# Reshaping a nanobody against an HTH bat-type domain protein

The target was an HTH (helix-turn-helix) bat-type domain-containing protein, possibly just one domain of it. The site combined helical, strand and loop residues, several of them aromatic.

Target sequence: MWVMKLSLDSKGQFLGRMAIRHHVSMTGYPLSYYKDGKWLYLVACGFMFGREKDKKAMLRDVKKQPEFVRMETKDDFAISVTRQPLFSEPVYDGRIIRLEPVIINHKEKRHIWHLASFDKKLLMNVLVFAKKYLGAELLKLKEEKISNISITRLLPELTKKQKHALEIAINNGYYDYPKKINMETLAKMMHISYSTYQAHLKKAEGKLLPSVYKEL

Starting nanobody (VHH) sequence: EVQLVESGGGLVQPGGSLRLSCAASGRTDNIVEMAWYRQAPGKGRELVAGITIFGTPFYADSVKGRFTISRDNAKNTLYLQMNSLRPEDTAVYYCAAAAADKIKERLDEIGAYNYWGQGTLVTVSS

Co-folded model of the target and the binder:
Amino acid sequence: MWVMKLSLDSKGQFLGRMAIRHHVSMTGYPLSYYKDGKWLYLVACGFMFGREKDKKAMLRDVKKQPEFVRMETKDDFAISVTRQPLFSEPVYDGRIIRLEPVIINHKEKRHIWHLASFDKKLLMNVLVFAKKYLGAELLKLKEEKISNISITRLLPELTKKQKHALEIAINNGYYDYPKKINMETLAKMMHISYSTYQAHLKKAEGKLLPSVYKEL
Amino acid sequence: EVQLVESGGGLVQPGGSLRLSCAASGRTDNIVEMAWYRQAPGKGRELVAGITIFGTPFYADSVKGRFTISRDNAKNTLYLQMNSLRPEDTAVYYCAAAAADKIKERLDEIGAYNYWGQGTLVTVSS
């Protein structure tokens, strides 16, 4: 399939504006869409992350907006229907799939779309539209085979150092049986002490493993 | 700035046909959607049909199957082919256009049109 990654301005999208306004980070995955009259309706799901009062304030504000149609929530999970001008239709073609959820960090100004299609022209139509109207920057466009799709992703936030510590551990066989590398060597690769490397790795594991276990 | 000029209105018998035109001029490169609205005497303006810059049309239920909207991008001209006209189609028909820069400025007013023509009268009567 053709695979495309775009970086986009989060303020260019309804939920991006809400996330930033209310200090609520969220994930979003487009499940389906339909056209009715002059509107495009988007059915999506996602998770909210932040202080309880901020999430409640965001949900109240969302319900007042012209983009809002309906929403159901349970805990931090939501399924929503929102609407937007039919003008955005190049983004929502049934022959385009999302490889992972959109992640909106309220502290960051940008987010990623990770798209795939068998038809390169459909992705090019998205790129042209997103560059002109959504502040998009092309990060990747390549033909490749896909091995996985993530629809729901409840991921704890890792620091840059925690993520890096985990990446080199994975890539160098630290989690293989038997192990291919030890922590002393991994710490030297990052130019930090053993105790500092261990803290980054253990914190990453402590955040990720409970979260993944809940999804088994 | 965008200017819209309608033409093609007139008197026609029930069951007849009429073609409306709307010429767009000025800074039309930012127009992302165009539409036809109509206003009967004593009533508000209502949507008749619209079309995106990508060529996707949409219609009010009352005109589906009778009216066809189209756009000539080279001439910046919007058309409305009206067939099987009925007396209830009698109205002033207005051309409308939405610009991308106004949409960005007014994100909470989805579907708002920035530019309007003067209107052209269509009378369907025996």

Numbering runs sequentially along each chain and follows no antibody scheme. All structures and outcomes here were computed, and none was tested experimentally.

In the starting model, the binder's CDR2 lay against target Leu86, Phe87 and Glu89, while CDR1 met target Phe87 and Tyr133. CDR3 reached a target patch formed by Trp39, Pro66, Glu67 and Pro85. Each variant was made from, and compared with, the best design so far, the incumbent.

## D108G

One would expect the D108G variant to bind far more weakly than the starting design. Asp108 in CDR3 had rested against target Pro66, and with glycine there the binder could not be placed reliably. Losing that contact or loosening the loop may have been costly in this pose.

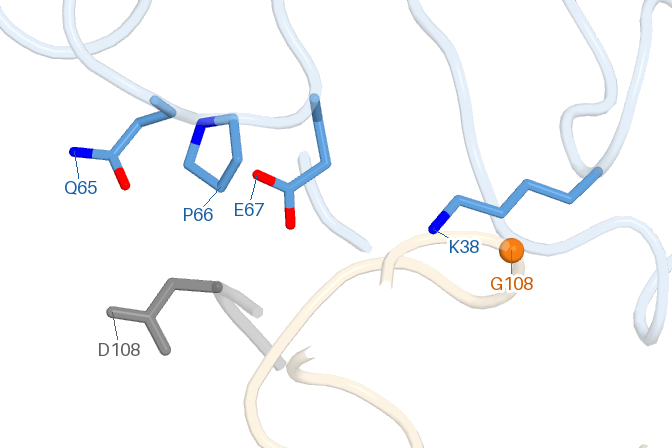
D108G laid onto the earlier pose, with the old side chain gray, the new residue orange and target Lys38, Gln65, Pro66 and Glu67 blue. Dashes in these pictures mark polar contacts in a single prediction; the text goes by what most predictions agree on, which may be fewer bonds.

## A112G

With the incumbent as the baseline, A112G left predicted affinity about level. Neither residue at this CDR3 position held a steady target contact, so the methyl group probably mattered little. The substitution was not kept.

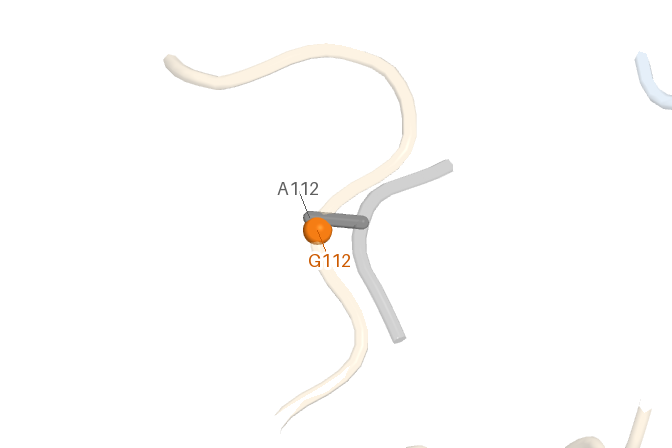
A112G, with no target residue near enough to draw.

## F54I+I110L+G111N

F54I+I110L+G111N greatly weakened predicted binding. In CDR2, Phe54 had covered target Phe87, Glu89, Pro90 and Phe129. In CDR3, Ile110 had met target Trp39, Glu67 and Pro85, while Gly111 grazed target Lys38 and Trp39. The variant had no dependable pose. Losing the aromatic ring was a plausible cause, but the three effects could not be separated.

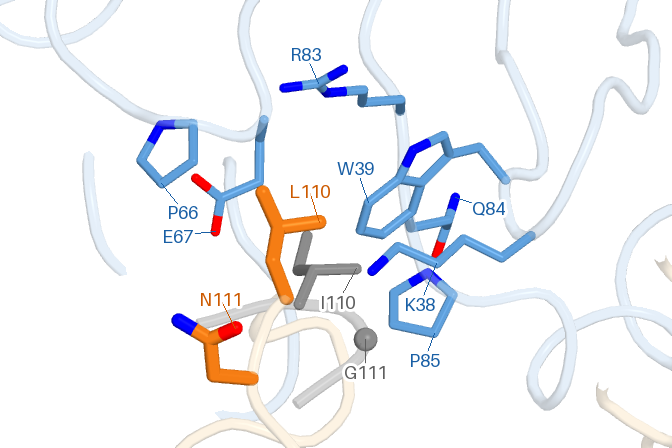
I110L and G111N near target Lys38, Trp39, Glu67 and Pro85.

## T52N

For T52N, the computed result was a large loss of binding relative to the incumbent. Thr52 in CDR2 had hydrogen-bonded to target Glu89 and leaned on target Leu86 and Phe87. With asparagine, no convincing complex emerged. Threonine's compact pairing of hydroxyl and methyl groups probably suited this partly polar, partly greasy spot.

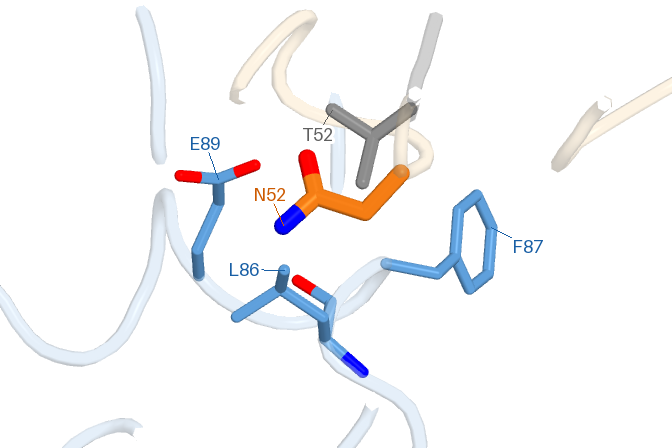
T52N laid onto the earlier pose, beside target Leu86, Phe87 and Glu89.

## A99S

With A99S applied, the hold on the target was predicted to strengthen. Neither alanine nor serine at this CDR3 position touched the target steadily, yet the pose shifted and binder Ile110 left target Trp39. The contacts did not explain the gain. This variant became the incumbent.

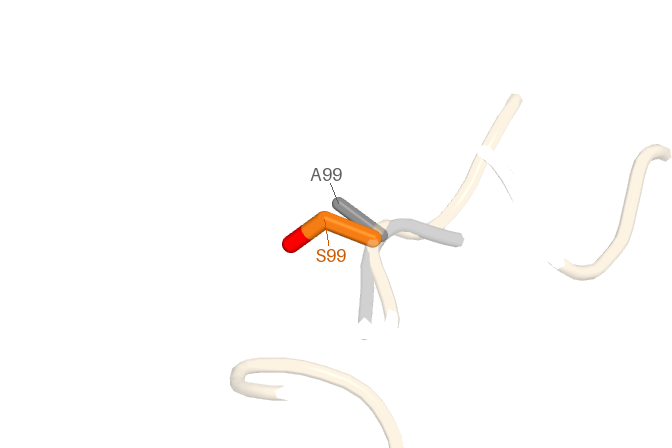
A99S, with no target residue within drawing range.

## K104W

One would expect the K104W variant to bind more tightly than the incumbent. Lys104 in CDR3 had only brushed target Tyr133, whereas tryptophan lay across target Pro85, Phe87, Ser88 and Leu134. The pose shifted again, bringing binder Ile53 onto target Phe87. The broad indole probably buried nonpolar surface that lysine had left open. K104W was carried forward with A99S.

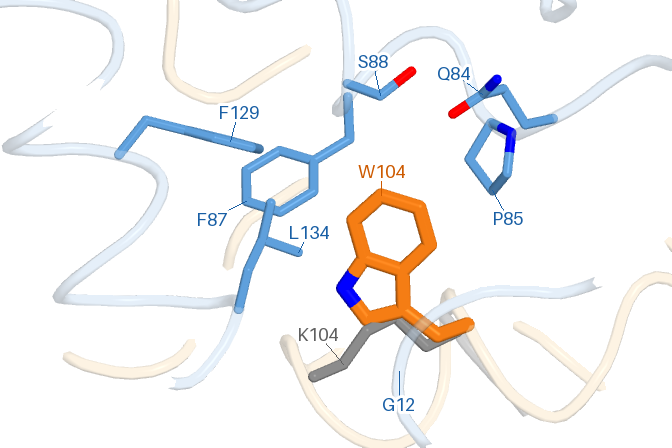
K104W among target Pro85, Phe87, Ser88, Phe129 and Leu134.

## F54V

Relative to the incumbent, F54V lowered predicted affinity. The CDR2 phenylalanine had spanned target Phe87, Glu89, Pro90 and Phe129, but valine scarcely reached target Pro90. Binder Thr52 lost its hydrogen bond to target Glu89, and binder Ile53 left target Phe87. New contacts elsewhere did not compensate, suggesting that valine was too small here.

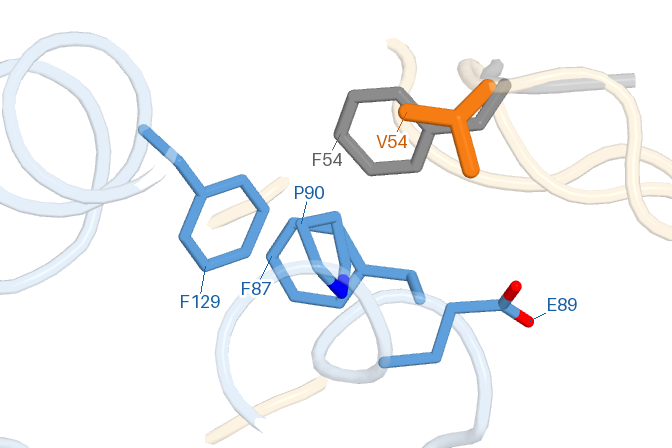
F54V facing target Phe87, Glu89, Pro90 and Phe129.

## S99A+W104K+R106F

For S99A+W104K+R106F, modelled binding showed a loss against the incumbent. These CDR3 changes undid both retained substitutions. Position 99 stayed out of contact, Lys104 held none of the tryptophan's contacts, and binder Ala100 left target Tyr133 as the pose moved. Phe106, unlike arginine, reached target Pro85 and Phe87, but apparently could not make up for the reversions.

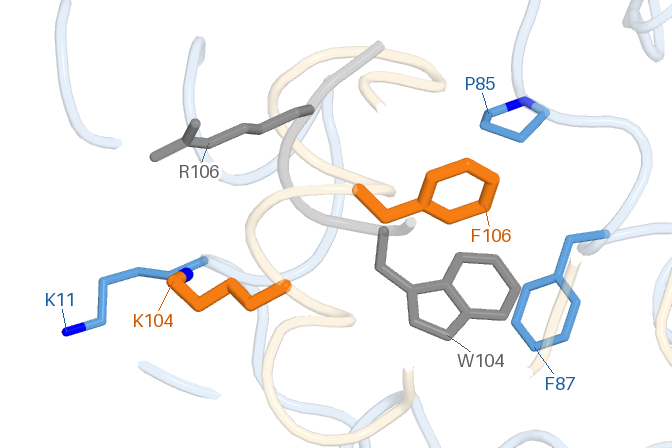
W104K and R106F near target Lys11, Pro85 and Phe87, with the old binder laid onto the new pose.

## D101E

D101E had essentially no effect on predicted binding. Neither acid at this CDR3 position engaged the target steadily, so an extra methylene presumably offered little. The incumbent stayed.

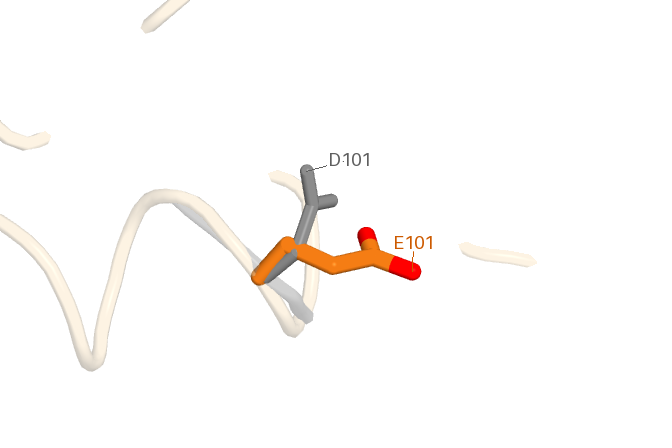
D101E, with no target residue close enough to show.

## I103L

With I103L applied, binding was predicted to persist about unchanged. Both isomers sat against target Pro85 and Phe87, suggesting that this CDR3 contact tolerated either branching pattern. Ile103 was retained.

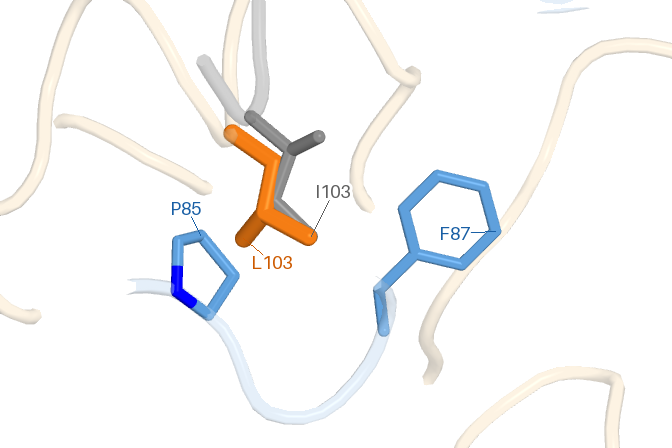
I103L against target Pro85 and Phe87.

## L107N

One would expect the L107N variant to bind about as tightly as the incumbent. Leu107 in CDR3 had covered target Trp39, Pro66, Glu67 and Pro85, of which asparagine kept only Pro66. Meanwhile, binder Trp104 reached target Phe129, and the backbone of binder Glu109 hydrogen-bonded to target Lys38, perhaps offsetting the loss. L107N was not kept.

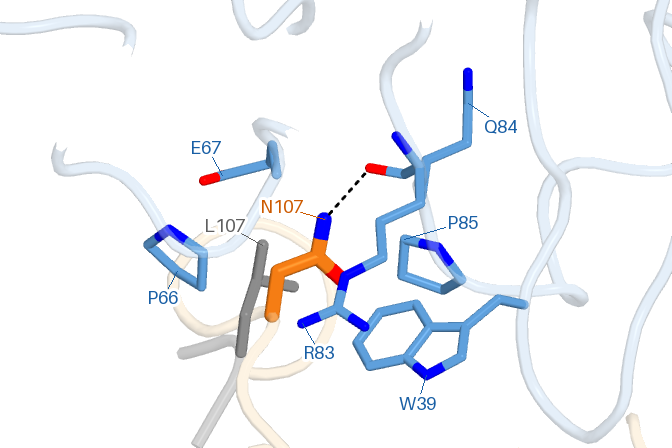
L107N beside target Trp39, Pro66, Glu67 and Pro85.

## R106L+D108G+A112G

With the incumbent as the baseline, R106L+D108G+A112G raised predicted affinity. None of the replaced CDR3 residues had been in steady contact. Leu106 now settled onto target Trp39, Pro66, Glu67 and Pro85, Gly108 skimmed target Lys38, and Gly112 stayed clear. Elsewhere, Glu33 in CDR1 met target Phe87 and hydrogen-bonded to its backbone, and framework Leu47 reached target Lys38, although binder Thr56 left target Leu86.

Leucine on a largely nonpolar patch was an attractive explanation, but no variant isolated it. D108G, damaging earlier, may have been tolerated because Asp108 no longer touched target Pro66. All three substitutions were carried forward.

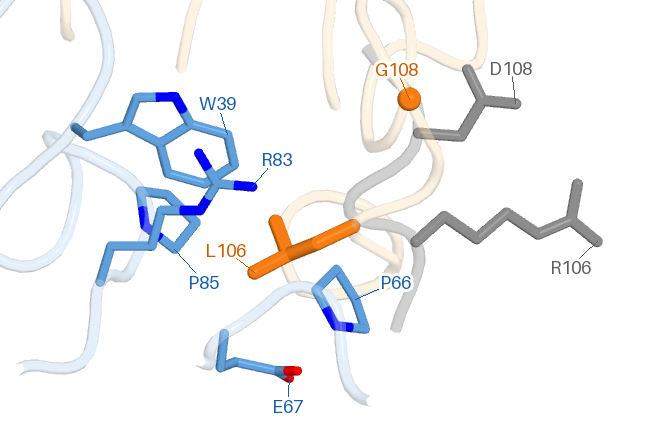
R106L and D108G near target Trp39, Pro66, Glu67, Arg83 and Pro85.

## T52Q

T52Q sharply weakened modelled binding. Glutamine kept the CDR2 hydrogen bond to target Glu89 but gave up threonine's contact with target Leu86. Binder Glu33 also lost its hold on target Phe87, and binder Phe54 left target Glu89. As with asparagine, a larger amide seemed to fit poorly, and hydrogen bonding alone was not enough.

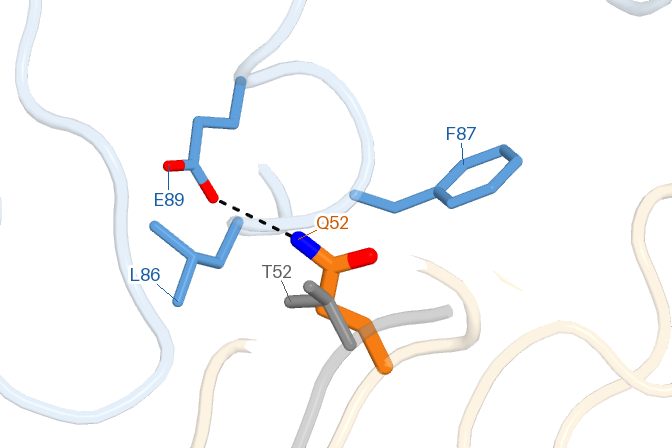
T52Q beside target Leu86, Phe87 and Glu89.

## T52L+T56A+I110M

For T52L+T56A+I110M, predicted binding fell far below the incumbent's. Leu52 touched target Leu86 and Phe87, but both CDR2 hydroxyls that had bonded to target Glu89 were gone. Ala56 made no steady contact, nor did Met110 in CDR3, where isoleucine had grazed target Lys38. Binder Glu33 released target Phe87, though binder Leu107 gained contacts. Depriving the target carboxylate of its partners was a likely cause, but was not tested alone.

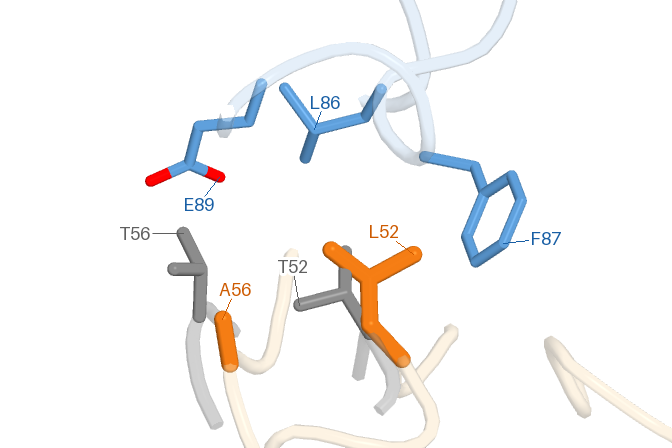
T52L and T56A near target Leu86, Phe87 and Glu89.

## E33F+A100Y+L106W

With E33F+A100Y+L106W applied, the interaction was predicted to weaken greatly. Phe33 in CDR1 touched target Pro85, Leu86 and Phe87 but could not supply glutamate's hydrogen bond. In CDR3, Tyr100 kept alanine's contact with target Tyr133, bonded to its backbone and reached target Phe87. However, Trp106 lost the whole patch that leucine had covered, and binder Trp104 left target Phe87 and Ser88. Together, the larger rings may have disrupted the fit.

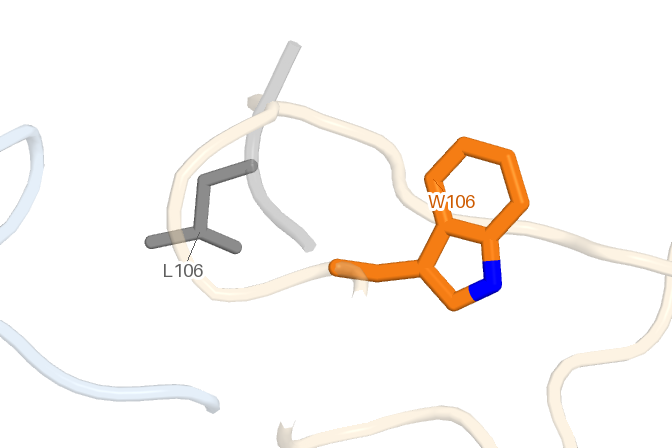
L106W, with the old binder laid onto the new pose and no target residue near enough to draw.

## F58Y+E109S+G111E

One would expect the F58Y+E109S+G111E variant to bind more weakly than the incumbent. Tyr58 in CDR2 preserved phenylalanine's contacts with target Gly37, Lys38 and Leu86. In CDR3, Ser109 lost the backbone hydrogen bond to target Lys38, and Glu111 lost glycine's light touch there. Binder Glu33 and Leu47 also disengaged while binder Leu107 gained contacts, suggesting a rearrangement that could not be assigned to one substitution.

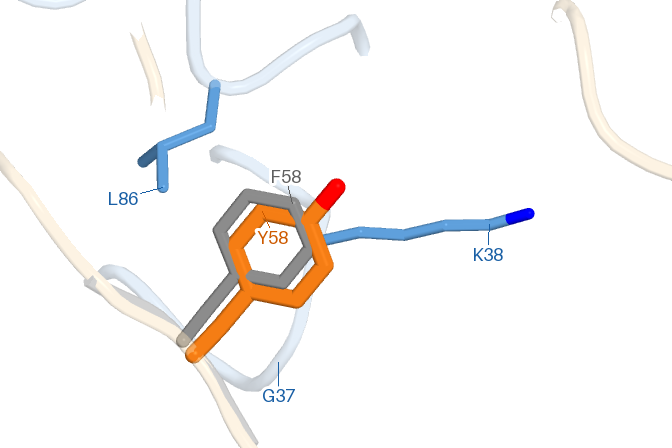
F58Y against target Gly37, Lys38 and Leu86.

## E33L+I103M+I110D

Against the incumbent, E33L+I103M+I110D lowered computed affinity by a wide margin. Leu33 in CDR1 lost both the packing and the hydrogen bond with target Phe87. In CDR3, Met103 still met target Pro85 and Phe87, while Asp110 lost isoleucine's glancing contact with target Lys38 despite its complementary charge. Binder Leu47, Trp104 and Leu106 also lost contacts. Removing Glu33 may have contributed, though its share was unresolved.

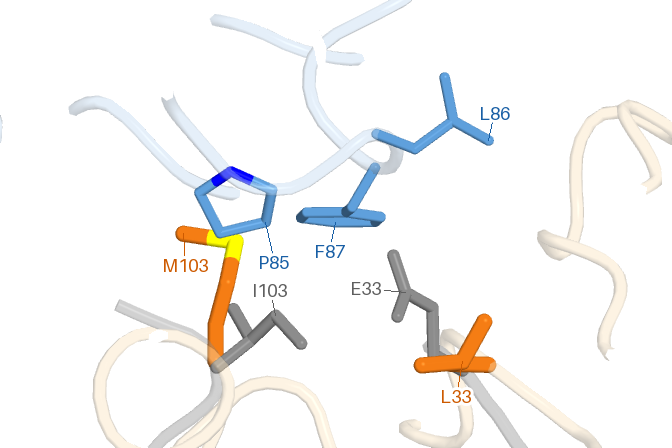
I103M and E33L near target Pro85, Leu86 and Phe87.

## The final design and what the target favored

The best design was A99S+K104W+R106L+D108G+A112G, predicted to bind far better than the start, with a confidently modelled interface.

Final sequence: EVQLVESGGGLVQPGGSLRLSCAASGRTDNIVEMAWYRQAPGKGRELVAGITIFGTPFYADSVKGRFTISRDNAKNTLYLQMNSLRPEDTAVYYCAAASADKIWELLGEIGGYNYWGQGTLVTVSS

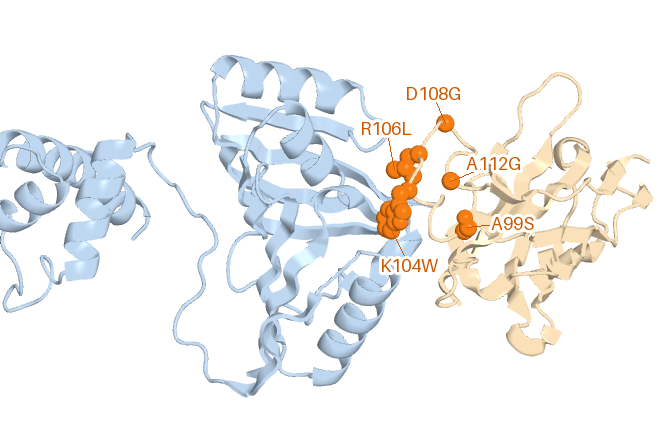
The final complex, with the target pale blue, the binder pale orange and side chains that differ from the start as orange spheres.

The predictions favored a binder that surrounded target Phe87 with nonpolar side chains, here Val32, Ile53, Phe54, Ile103 and Trp104. Aromatic rings were preferred at binder positions 54 and 104, while 103 accepted isoleucine or leucine. Target Glu89 was best served by the small hydroxyl-bearing side chains of binder Thr52 and Thr56. Serine was favored at binder position 99, for no visible reason.

Evidence from combined substitutions also supported binder Leu106 on the patch around target Trp39, binder Glu33 at the backbone of target Phe87, and the binder Glu109 backbone at target Lys38, beside the ring of binder Phe58.

The models argued against enlarging binder Thr52, shrinking Phe54, making Glu33 nonpolar or adding several bulky rings at once. Extra packing did not pay when it came with the loss of the hydrogen bonds to target Phe87 or Glu89.